Side-chain requirements of a nanobody directed at NADH:ubiquinone oxidoreductase subunit AB1b

A methionine, exposed on a helix among acidic residues, marked the centre of the site studied on NADH:ubiquinone oxidoreductase subunit AB1b from Euteleostomi. The binder was a 122-residue nanobody, numbered sequentially rather than by an antibody scheme. All structures and binding effects described here were computed, and none was measured.

Target sequence: MCRKIPSVGVLCRQYGDLPPLTLETIKERVMYVLKLYDKINPEKLQTSSHFMKDLGLDSLDQVEIIMAMEDEFGFEIPDAEAEKLMTPEEIVQYIADKKDVYE

Starting nanobody: QVQLQESGGGLVQAGGSLRLSCAASGRTDSIRALGWFRQAPGKEREFVAAVRVSSGFTYNADSVKGRFTISRDNAKNTVSLQMNSLKPEDTAVYYCAAYDASRRPFGGFDYWGQGTQVTVSS

In the starting model, the nanobody's R32 (CDR1) and R52 (CDR2) lay against that methionine, target M67, while pairing with nearby carboxylates. From CDR3, F106 occupied a largely hydrophobic pocket lined by target V33, L36, Y37, E64, I65 and A68. The nanobody's F47 and F109 covered target L60, and its S55, F57 and Y59 gathered around target D79. Each mutant was made from, and compared with, the best design up to that point, termed the parent.

In the F57Y mutant, predicted recognition of the target was about equal to that of the parent. The CDR2 ring still rested on target D79, its new hydroxyl bonded to target E83, and the nanobody's R104 gained a salt bridge with target D71. These additions brought no evident benefit, and the starting design remained the parent.

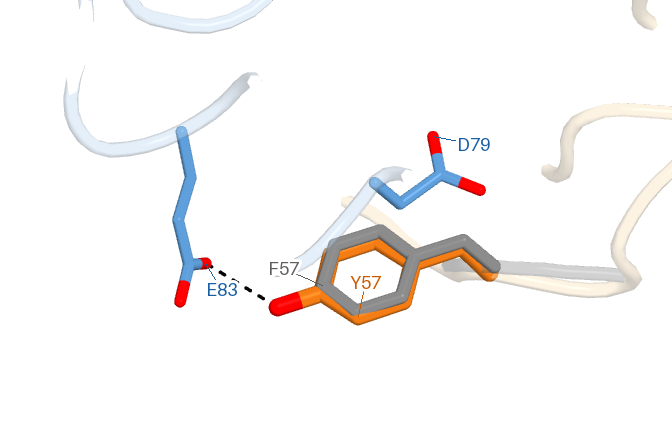
F57Y beside target D79 and E83, with the old side chain gray, the new one orange and target residues blue. Here and below, any dashes link polar atoms that lie close in one sampled model; only those that persist from model to model count as bonds in the text.

With S55R, F57Y and Y99N, the binder was expected to bind far less avidly, and it could not be placed reliably on the target. S55 had hydrogen-bonded to target D79, while Y99 in CDR3 had bonded to target E64 and touched M67. Since F57Y was tolerated alone, the cost probably lay with one or both of the others.

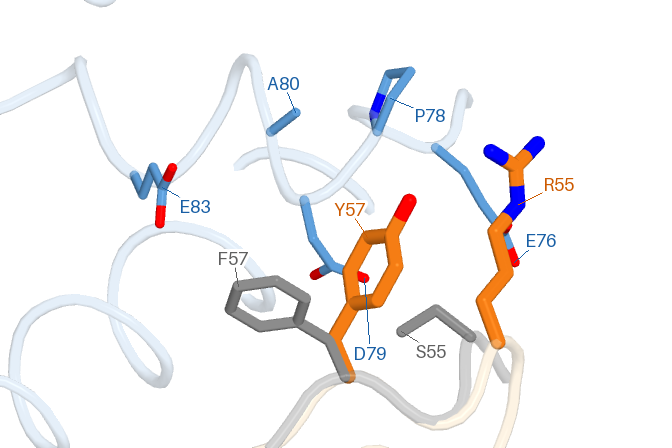
F57Y and S55R near target E76, D79 and E83, with the mutant superimposed on the parent's pose.

The F57R, Y99R, S102G mutant was set against the parent, and its modelled binding was far inferior. No dependable pose emerged. Arginines might seem suited to an acidic surface, but these displaced rings that had lain against target D79, E64 and M67. S102 had made no lasting contact.

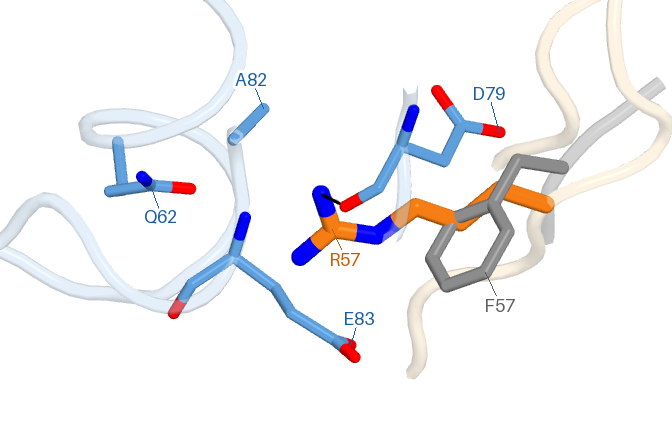
F57R near target Q62, D79 and E83.

In the Y59Q, F106V mutant, predicted recognition was much poorer, and the binding mode was unresolved. The nanobody's Y59 had touched target V63 and bonded to D79. Valine at 106 was probably too short to fill the pocket, although the two replacements were not separated.

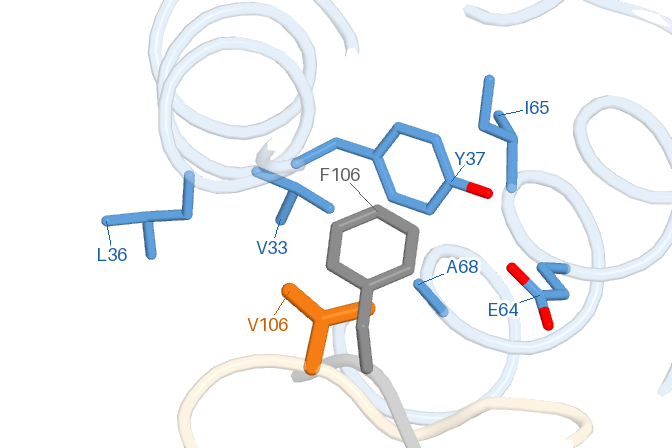
F106V among target V33, L36, Y37 and I65.

With R52Y, S55G and Y59F, the binder was predicted to bind much more weakly, without a settled pose. Together these CDR2 replacements removed the charge that paired with target E70 and D79 and both hydroxyls that bonded to D79, plausibly leaving this acidic patch short of partners.

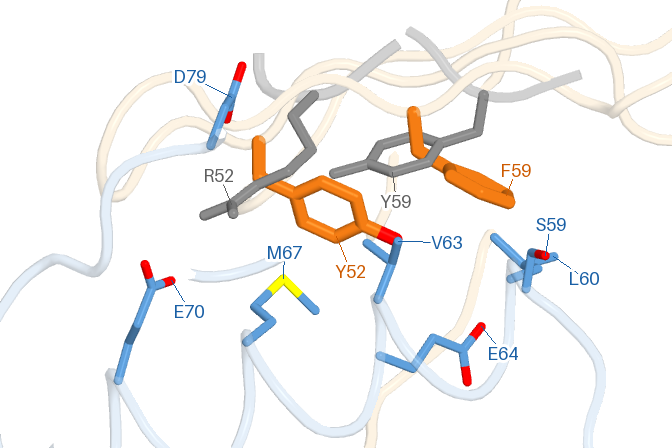
R52Y and Y59F near target V63, M67, E70 and D79.

The P105N, F106Y mutant proved inferior to the parent in computed binding, and its placement was uncertain. P105 had leaned on target V33 and L36 beside the F106 pocket. Both replacements brought polar groups to a mostly nonpolar surface, which may explain the decline.

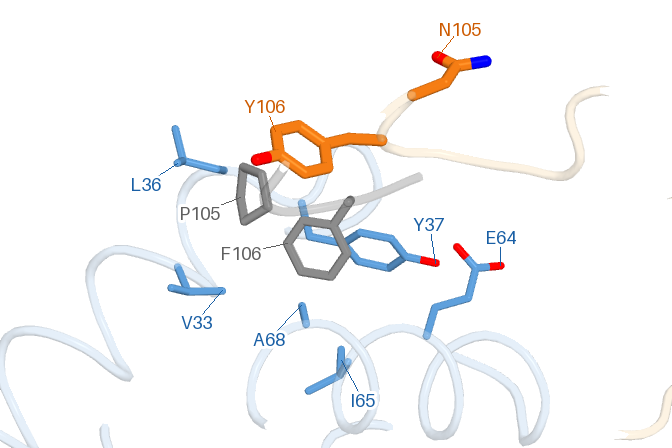
F106Y and P105N near target V33, L36 and Y37, with the mutant superimposed on the parent's pose.

In the S54H, Y99K, F106L mutant, modelled recognition was far poorer, and no trustworthy complex was obtained. S54 had only grazed target E76. The likelier causes were the lost rings at 99 and 106, since leucine, though hydrophobic, lacks the broad, flat face of phenylalanine.

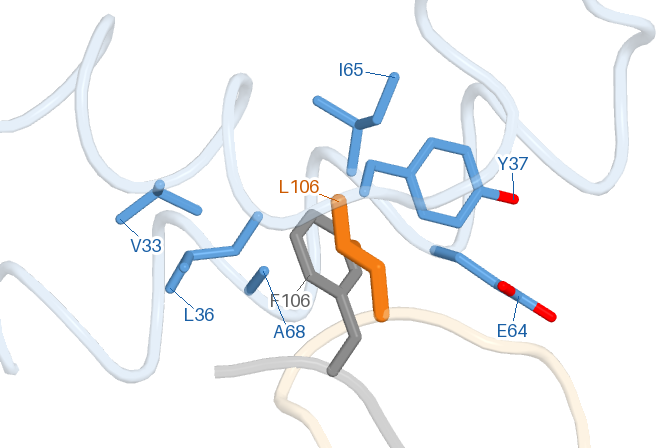
F106L among target V33, L36, Y37 and I65.

With A33L, F57Y and Y99E, the binder was expected to bind more avidly, and this mutant became the parent. In CDR1, L33 reached target M67, with which alanine had made no steady contact. Y57 lay against target D79 and A80 and bonded to E83, and the nanobody's P105 picked up target P6. E99, however, gave up the tyrosine's contacts and put a negative charge near target E64. Leucine against methionine was a plausible source of the gain, but it was never tested alone.

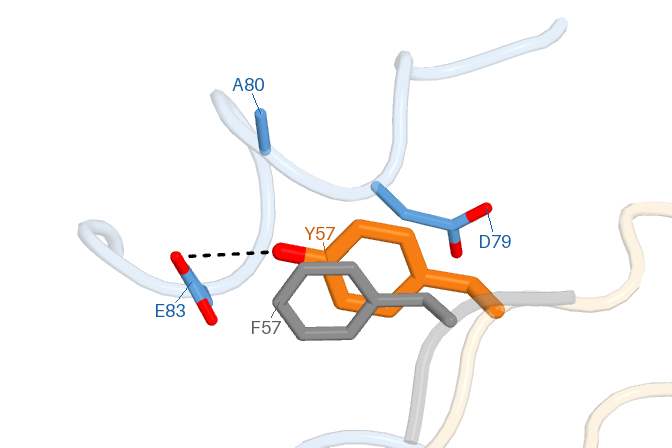
F57Y beside target D79, A80 and E83.

The F109Y mutant was compared with this new parent, and its predicted binding was far inferior. The CDR3 ring still met target L60, while P105 lost its contact with target P6. So modest a change hardly explained the result, though a hydroxyl may be poorly accommodated against the leucine.

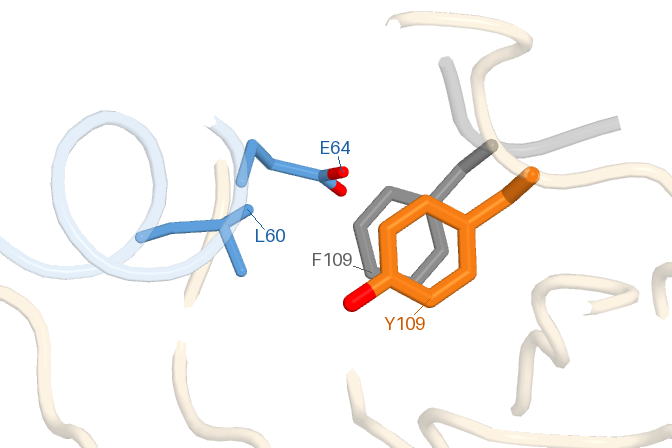
F109Y near target L60 and E64.

In the R32Y mutant, computed recognition was much poorer, and the pose became indeterminate. In the parent, R32 had formed salt bridges with target E64 and D71 while lying along M67. Tyrosine could supply a nonpolar face but no charge, suggesting that the ionic pairing mattered.

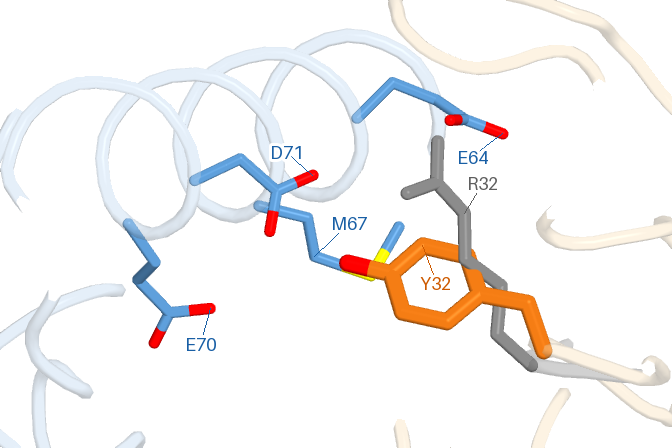
R32Y near target E64, M67, E70 and D71.

With S55N, R103L and F109I, the binder was predicted to bind far less avidly. The pose shifted: N55 bonded to target E76 instead of D79, and the nanobody's R52, Y57 and Y59 also lost their interactions with D79. R52 gained target D71, and Y57 moved onto target E76 and I77. L103 lacked the backbone hydrogen bond that R103 had made with target K4, while I109 still touched target L60. The new contacts apparently did not compensate for leaving D79.

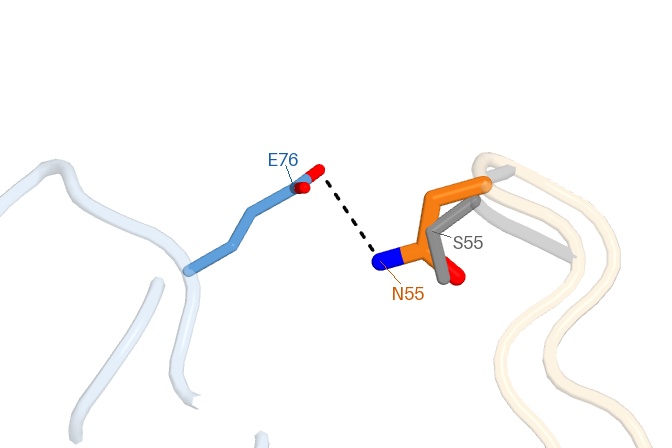
S55N beside target E76, with the parent superimposed on the new pose.

The A101K, R104E mutant was superior to the parent in modelled binding and succeeded it. Neither CDR3 position held a steady contact with the target immediately before or after the change. Elsewhere, Y57 settled against target E83 and P105 left target P6. The contacts did not account for the improvement.

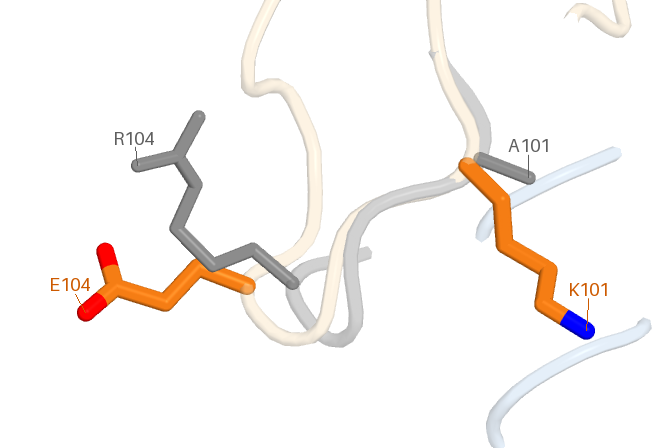
R104E and A101K, with the parent superimposed on the new pose and no target residue close enough to be drawn.

In the S54E, F106W mutant, predicted recognition was far poorer. Tryptophan retained the phenylalanine's pocket contacts and added a hydrogen bond to the backbone of target V33, whereas E54 brought a like charge close to target E76. Repulsion there or the bulk of the indole could have been responsible.

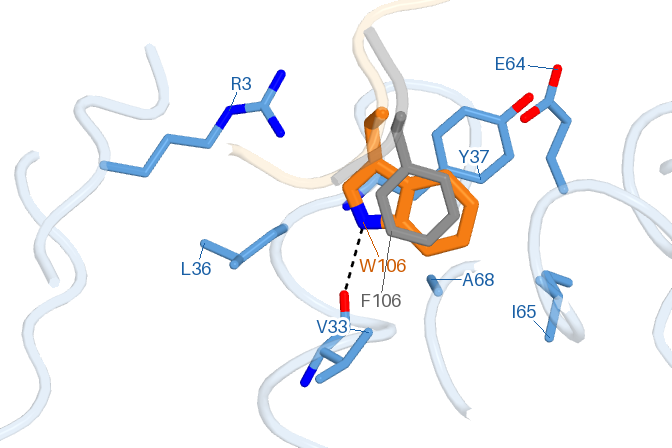
F106W among target V33, L36, Y37 and I65.

With S54G, Y59D and F106Y, the binder was expected to bind much less avidly, and no reliable pose was found. Glycine removed only a glancing contact with target E76. Aspartate introduced a negative charge near an acidic surface, where Y59 had touched target V63, and tyrosine again added a hydroxyl to the pocket ring; either may have been costly.

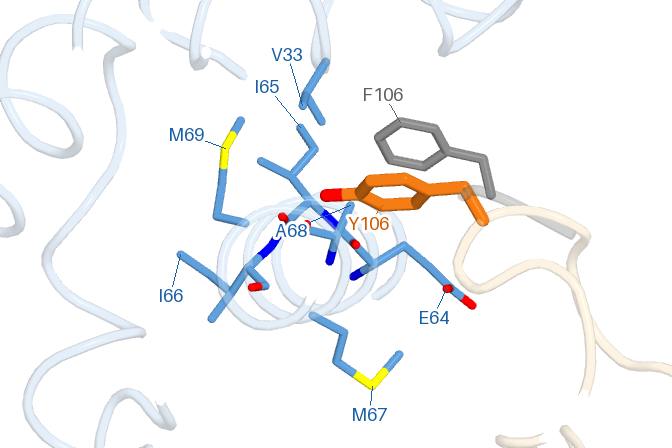
F106Y near target V33, E64, I65 and A68, with the mutant superimposed on the parent's pose.

The S55D, Y59G, P105V mutant was far inferior in computed binding and could not be positioned with confidence. Aspartate at 55 would face target D79, exchanging a hydrogen bond for likely repulsion. The other replacements removed the ring on target V63 and the rigid proline on target L36.

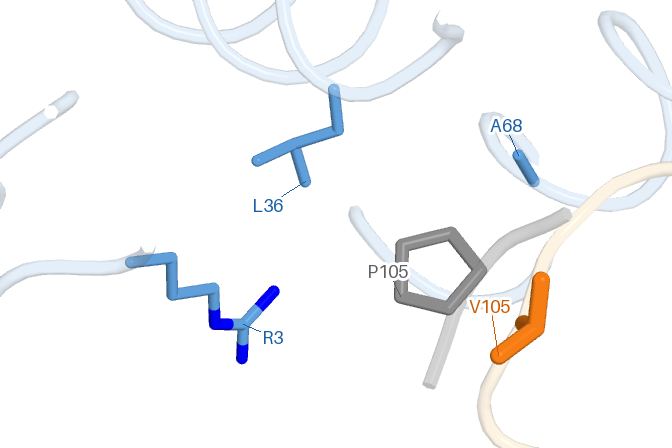
P105V near target R3, L36 and A68, with the mutant superimposed on the parent's pose.

In the Y59S mutant, predicted recognition was improved, and it became the parent. The tyrosine had rested on target V63, whereas the serine touched the target's own S59. The nanobody's R52 and Y57 now met V63, although R52 lost its salt bridge with target D79. A small side chain may have let its neighbours close in. Glycine had fared badly here, but only alongside other replacements.

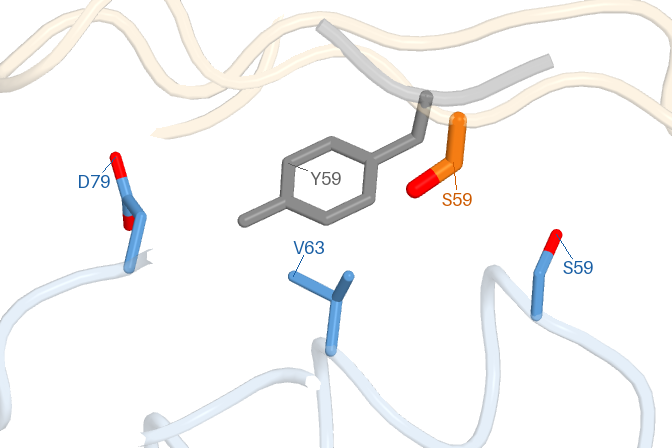
Y59S near target S59, V63 and D79.

With V53W and E99Y, the binder was expected to bind much as before, and the parent was kept. Position 53 stayed clear of the target. The restored Y99 relieved the like-charge approach, bonded to target E64 and touched M67, so the contacts left the absence of a gain unexplained.

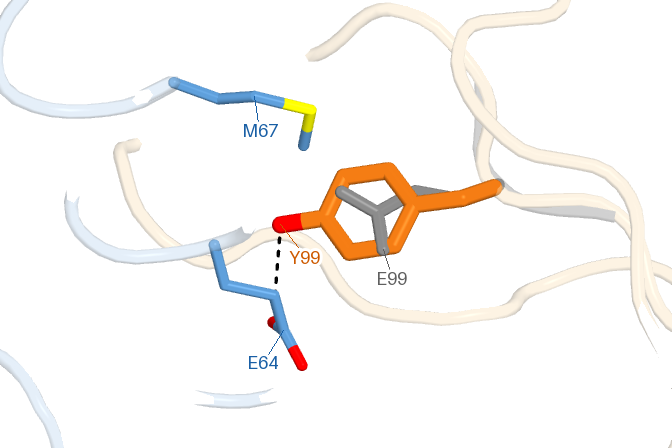
E99Y beside target E64 and M67.

The S59K, F106Y mutant was far inferior to the parent in modelled binding, with no credible pose. A long, charged side chain replaced the serine that had met target S59, and the pocket ring again bore a hydroxyl. Their separate costs could not be determined.

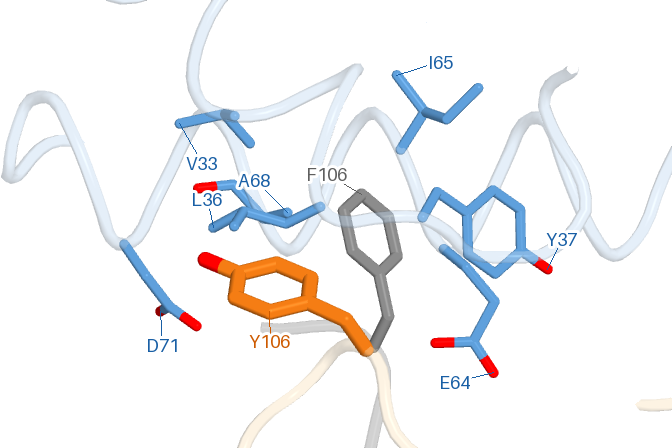
F106Y near target V33, L36, Y37 and I65, with the mutant superimposed on the parent's pose.

The best design overall was therefore the Y59S mutant, which carried A33L, F57Y, Y59S, Y99E, A101K and R104E. It had a confidently modelled interface and was predicted to bind far better than the starting nanobody.

Final nanobody: QVQLQESGGGLVQAGGSLRLSCAASGRTDSIRLLGWFRQAPGKEREFVAAVRVSSGYTSNADSVKGRFTISRDNAKNTVSLQMNSLKPEDTAVYYCAAEDKSREPFGGFDYWGQGTQVTVSS

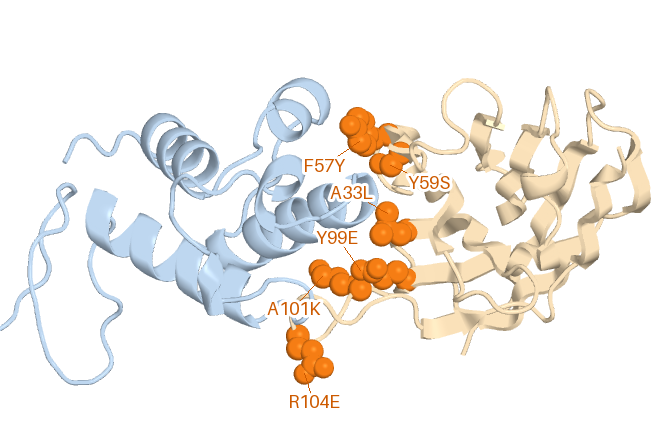
The final complex, with the target pale blue, the binder pale orange and side chains differing from the start as orange spheres.

The predictions favored a binder that combined nonpolar cover with well-placed positive charge. Around target M67, this meant leucine at 33 and arginines at 32 and 52, paired with target D71 and E70. Target L60 was covered by the nanobody's F37, F47 and F109, and the hydrophobic pocket by F106, with P105 alongside. In CDR2, the preferred set was serine at 55 for target D79, an aromatic ring at 57, and a small serine at 59. Position 99 accepted glutamate or tyrosine.

The clearest replacements to avoid were R32Y and F109Y, each predicted to be very damaging on its own. Every mutant that altered F106 or S55, or put an acid at 54 or 59, also fared worse, though always with other changes present. Neither extra hydrogen bonds nor extra positive charge reliably improved predicted binding to this acidic target.